The target was a DUF1801 domain-containing protein from an Acidobacteriota bacterium.

Target sequence: MATSSDFEAIFARLRSILAPHSVRLSVKADAPDHYCLEIPLSPKVNKGFPVGWVKIGRGYVSYHFMPVYMFPELRASISQKLRARMQGKSCFNFKVVDEDLFKELEQVTEKGFAIAKDAGYEP

Starting minibinder: SSELLEELLVFLIDLKEDEIEFFEELQDILEELDDDEEEEKEEVEARIEAVEDNIEFIEEFIEELRKHLRERAAAAAQ

Modelled complex:
Amino acid sequence: MATSSDFEAIFARLRSILAPHSVRLSVKADAPDHYCLEIPLSPKVNKGFPVGWVKIGRGYVSYHFMPVYMFPELRASISQKLRARMQGKSCFNFKVVDEDLFKELEQVTEKGFAIAKDAGYEP
Amino acid sequence: SSELLEELLVFLIDLKEDEIEFFEELQDILEELDDDEEEEKEEVEARIEAVEDNIEFIEEFIEELRKHLRERAAAAAQ
């Protein structure tokens, strides 16, 4: 059975996938149970588009990455094992540490940001 | 640009609609489970909670983006 300490370990690992991207994105939330990155929409308005976030919930630690929803080619590239953790088209739910899946998710995240930048969503 | 912001709003609305449909599917599944299927019920309930959190979070972003677009339209009219 997953415990709160297991969820904290999962959260920390998933946060580590998003955190390096904060150097060019806005951090909307940075809390022990929630981390959210936004693509800045305007330098004159302090608002952004939520692109990725991770949150500790009651039943799961959830990793959200909007490019998986926005870009079908990215979604099609996800392995069947990682897809089994998907809820909907942009959210991945985890109850246990699975480093192979987290490494794939890291690769998906890097590819998704590259696609989003080429499409003009990043400044 | 306002065009990009409107496109992002459409993506968020579509995502919210997909999450609502999934929420309804999970509720149907929960209602069909028998009283002695406790482990399956707990799993579905956990997924329902996750979907509810997702919907609430997406709604907040939709409202923030709509407000921003209204502010830009008002500024452009001046």

All structures here, and every gain, loss or tie in binding, were computed rather than measured.

The first step was A50V, in the binder's second helix, where alanine only grazed the target's Y60 and Q87. The prediction was that it strengthened binding, and this design became the reference, the running best on which later edits were made. Valine rested against target S62 and Q87, while binder A46 gained contact with target Y60, and binder R47 with target Q87. The larger side chain probably filled space that alanine had left empty.

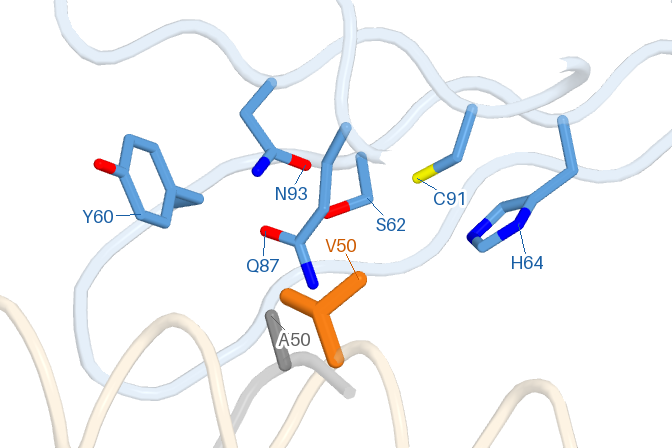
A50V among target Y60, S62, H64 and Q87, with the old side chain gray, the new one orange and the target's residues blue. Here and below, any dashes link polar atoms that lie close in one sampled model; the description keeps to bonds found in a majority of the models.

Next came F11I, in the first helix, where phenylalanine leaned on target M70. With isoleucine there, engagement was expected to improve, and the edit was kept. The new side chain reached target Y69 as well as M70, suggesting that a compact, branched shape suited this hydrophobic patch better than a flat ring.

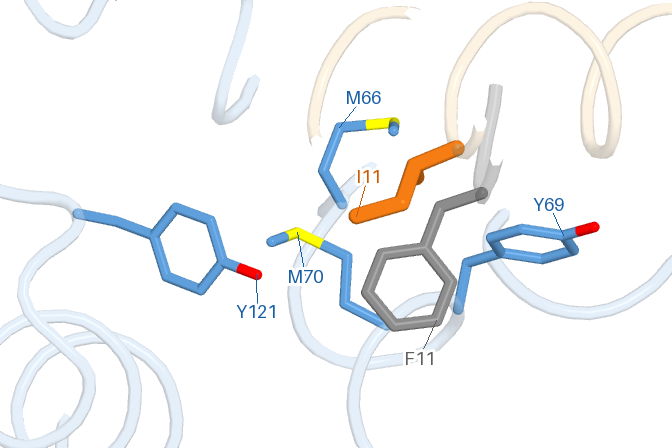
F11I beside target M66, Y69, M70 and Y121.

A46D changed a second-helix alanine that lay against target G59 and Y60. Its modelled effect on binding was favorable, and it joined the reference. Aspartate kept those contacts and formed salt bridges with target R58 and K95. Placing a negative charge between these basic loop residues was the likely source of the gain.

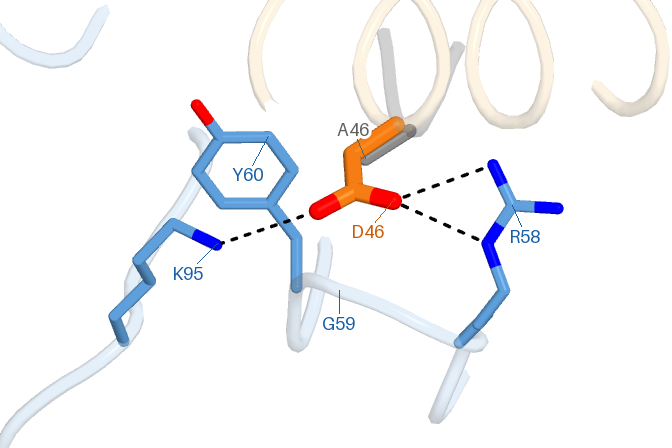
A46D with target R58, G59, Y60 and K95.

L8Q replaced a first-helix leucine that touched target F49 and Y121. After the edit, predicted affinity was about the same, so leucine stayed. Glutamine met the same rings, perhaps because the nonpolar stem of its side chain could stand in for leucine.

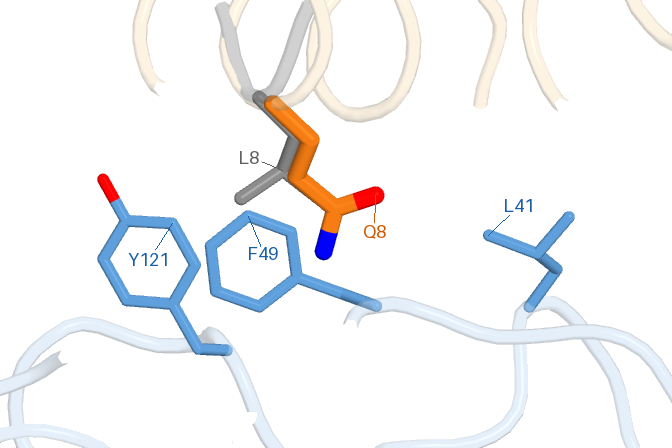
L8Q near target L41, F49 and Y121.

E7K reversed the charge of the neighboring glutamate, which lay alongside target Y121 and hydrogen-bonded to it. The variant was expected to bind on par with the reference and was set aside. Lysine preserved both the contact and the hydrogen bond, so the sign of the charge seemed to matter little here.

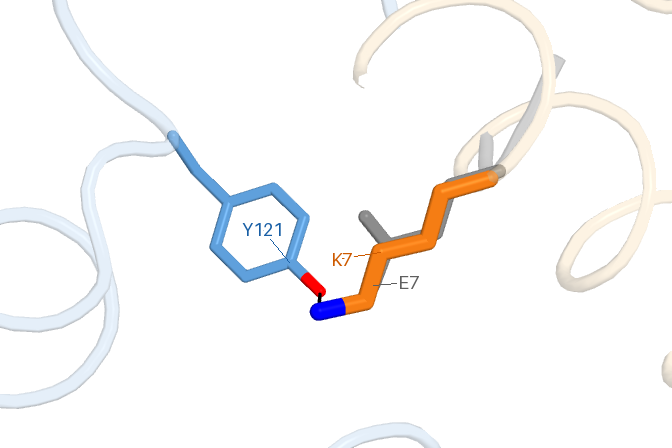
E7K next to target Y121.

F57D exchanged a second-helix ring that rested on target H34, C36 and W53 for a small acid. The calculation pointed to stronger binding, and the edit was carried forward. Aspartate gave up those contacts for a salt bridge with target K55, while binder F61 left target E38 and met W53. The charge pair, helped by that shift, apparently outweighed the lost packing.

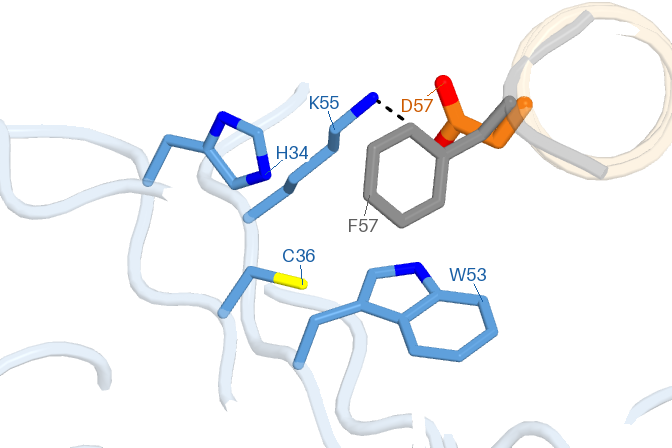
F57D with target H34, C36, W53 and K55.

L15I altered a first-helix leucine that touched target M66 and Y69 and made a backbone hydrogen bond to the latter. With this edit, engagement was predicted to suffer, and leucine was retained. Isoleucine touched the same residues, but target Y69 lost its hydrogen bonds to binder positions 14, 15 and 18. Branching close to the backbone may have nudged the tyrosine out of that network.

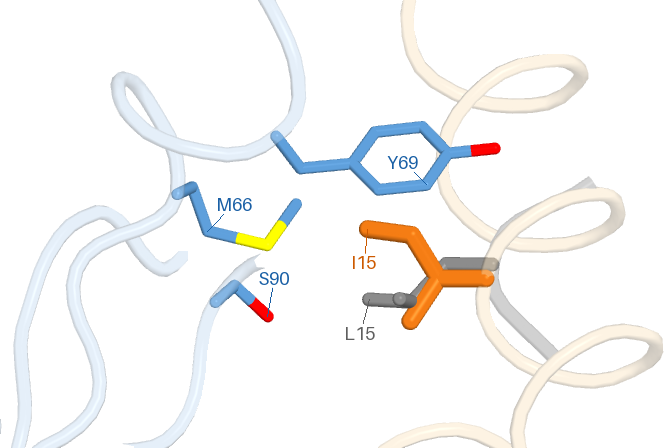
L15I beside target M66, Y69 and S90.

The following step repeated L8Q on the updated reference, where leucine touched target L41 as well as F49 and Y121. The computed verdict on binding was neutral, and the reference stood. Glutamine held on to the aromatic residues but lost target L41, a contact that seemed dispensable.

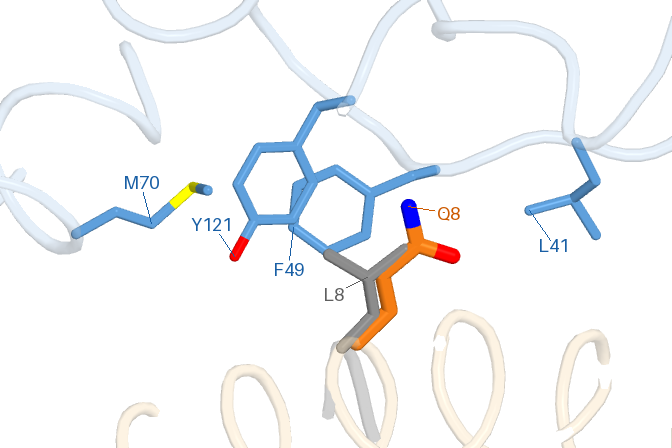
L8Q among target L41, F49, M70 and Y121.

L8I+L26K+R47Q+N54P involved both helices. Binder L8 sat against target L41, F49 and Y121, and binder R47 touched target Y60 and made a backbone hydrogen bond to Q87. Binder L26 only brushed target Q87, as binder N54 did target H64 and C91. After these edits, predicted affinity was lower, and none was kept.

I8 traded target L41 for M70, K26 had no stable partner, Q47 touched only target Q87, and P54 met target W53 and H64. The salt bridges from binder D46 to target K95 and from binder D57 to target K55 disappeared, as did the hydrogen bond from binder E7 to target Y121. Proline may have distorted the second helix, though no edit was tested alone.

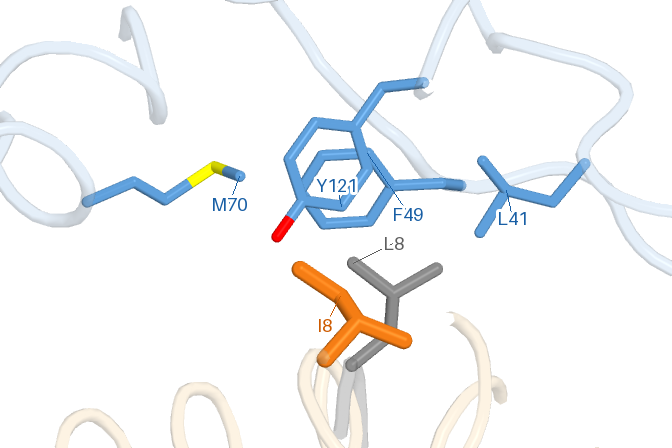
L8I with target L41, F49, M70 and Y121.

L8M+F22Y+D46P+F61I changed the same leucine and the salt-bridging D46, along with first-helix F22, which touched target Q87, and second-helix F61, which touched target P50 and W53. The variant was expected to bind far more weakly than the reference and was dropped. M8 and Y22 kept their predecessors' partners, but P46 retained only target Y60, and I61 only target P50. Lost salt bridges, a proline within a helix and reduced packing could all have contributed.

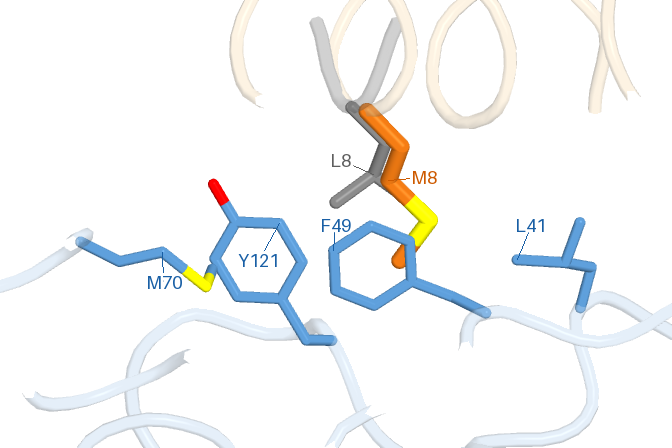
L8M near target L41, F49, M70 and Y121.

E19Q+E43S+E45Q+D46G replaced four acidic residues. Binder E19 and E45 skimmed target G88 and R58, respectively. Binder E43 bonded to target Y60 and K95, and binder D46 bridged target R58 and K95. The prediction was that binding weakened greatly, and the set was discarded. The binder could not be placed reliably on the target, so there were no new contacts to read. Losing the acids facing the basic loops, with a flexible glycine in the helix, was a plausible cause.

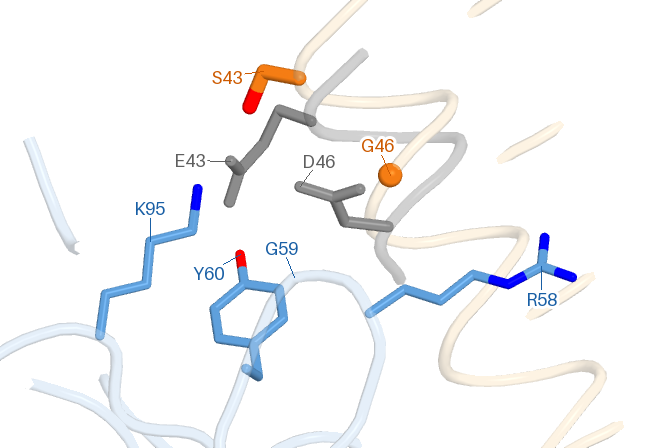
D46G and E43S with target R58, G59, Y60 and K95.

D14Q changed a first-helix aspartate that made a backbone hydrogen bond to target Y69. With glutamine in its place, engagement was expected to hold steady, and the edit was not adopted. The bond persisted, presumably because it did not rely on the aspartate side chain.

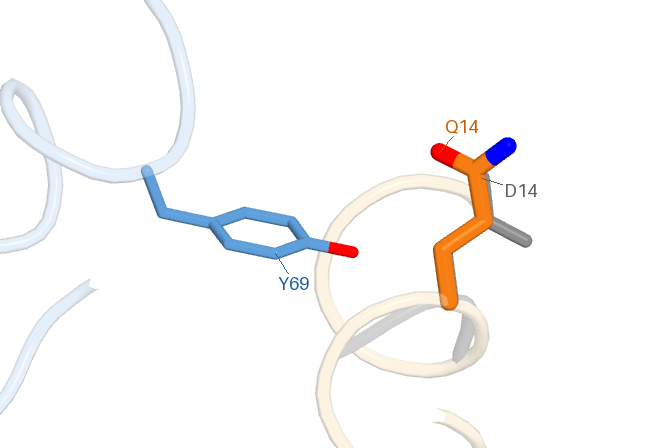
D14Q beside target Y69.

In L5Q+E42D+D46E+D57N, the first-helix leucine had touched target L41, and second-helix E42 had no regular partner. Binder D46 had paired with target R58 and K95, and binder D57 with target K55. The modelled effect on binding was unfavorable, leaving the reference unchanged. Q5 added a hydrogen bond to the backbone of target L41, D42 grazed target R58, and E46 kept the salt bridges, but neutral N57 lost the one to target K55. That loss was the clearest suspect, although the other edits could have shared the cost.

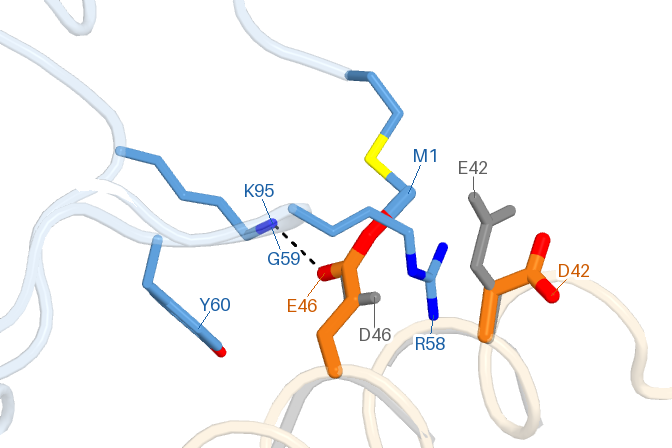
D46E and E42D with target R58, G59, Y60 and K95.

F22Q+V51S put a polar residue in each helix near target Q87, which the phenylalanine had rested on and the valine had scarcely reached. After the pair of edits, computed affinity was higher, and both entered the reference. Q22 still lay against target Q87 and S51 remained marginal, so the contacts did not explain the gain.

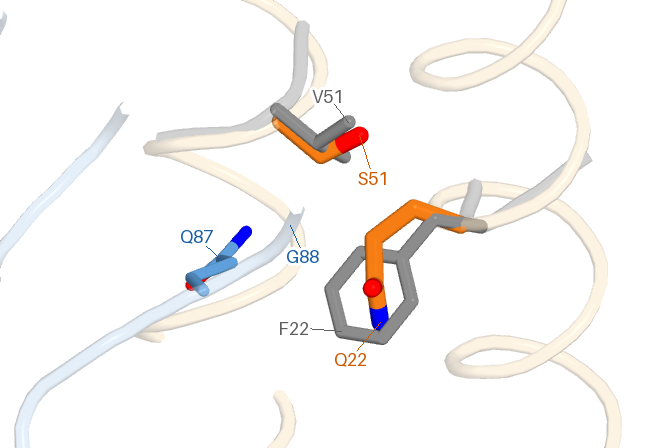
F22Q and V51S near target Q87 and G88.

L8Q+V10A+N54R+F61W combined the familiar leucine edit with three others. Binder V10 had no lasting target contact, binder N54 brushed target H64 and C91, and binder F61 lay against target K28, P50 and W53. The variant was predicted to bind more strongly than the reference and replaced it.

R54 hydrogen-bonded to target H64 and S90 and pressed against H64 and C91. W61 kept target P50 and W53 and added a hydrogen bond to target E38, which phenylalanine's ring could not donate. Q8 still touched target F49 and Y121, A10 stayed out of contact, and binder D18 lost its salt bridge to target K89. Since L8Q alone had been neutral, R54 and W61 were the likelier contributors, but neither was isolated.

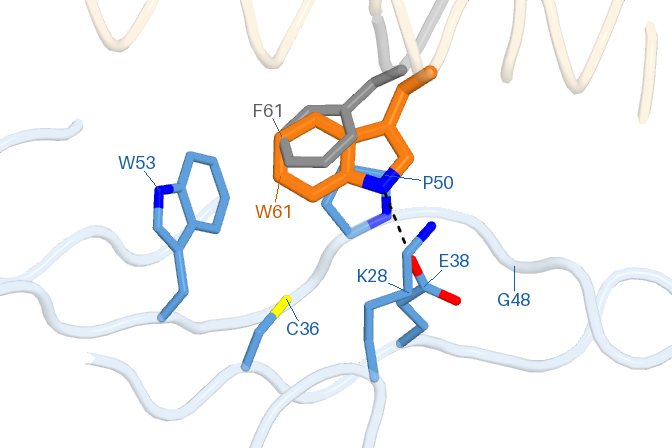
F61W among target K28, E38, P50 and W53.

D14S+E45L revisited the aspartate with a backbone hydrogen bond to target Y69 and the glutamate at the fringe of target R58. The calculation suggested essentially unchanged binding, and neither edit was retained. S14 added a hydrogen bond to target Y69, while L45 remained peripheral. The new bond may merely have replaced one with water.

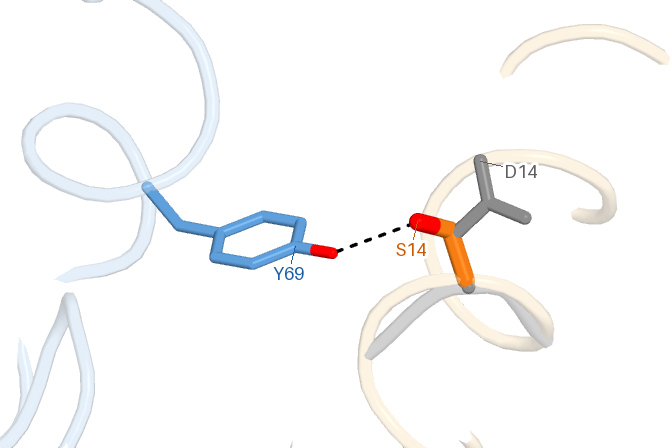
D14S next to target Y69.

The best design overall carried L8Q+V10A+F11I+F22Q+A46D+A50V+V51S+N54R+F57D+F61W. It was predicted to bind far better than the starting design, and its interface was modelled with confidence.

Final sequence: SSELLEEQLAILIDLKEDEIEQFEELQDILEELDDDEEEEKEEVEDRIEVSEDRIEDIEEWIEELRKHLRERAAAAAQ

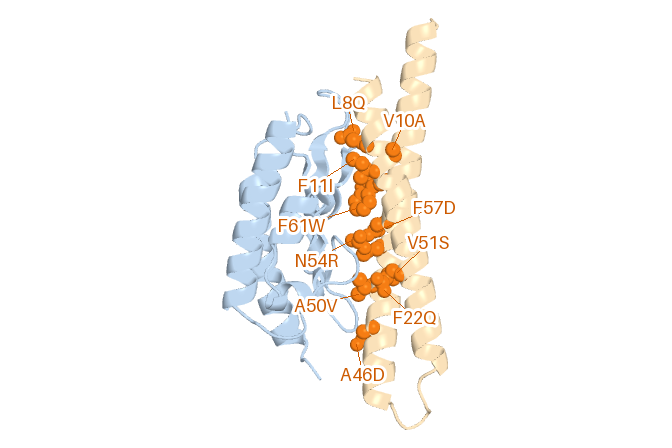
The whole final complex, with the target pale blue, the binder pale orange and side chains that differ from the start as orange spheres.

On the binder's first helix, the predictions favored hydrophobic side chains against target F49, M66, Y69, M70 and Y121, particularly isoleucine at 11 and leucine at 15, with the hydrogen bonds to target Y69 intact. Binder positions 7, 8 and 14 tolerated the polar replacements tried. On the second helix, they favored aspartate at 46 for target R58 and K95, aspartate at 57 for target K55, and valine at 50 beside target Q87. Arginine at 54, tryptophan at 61 and polar residues at 22 and 51 were also favored, though only within combined edits. The predictions argued against isoleucine at 15, and against combinations that put proline or glycine into the second helix or removed the acids facing target K55, R58 and K95.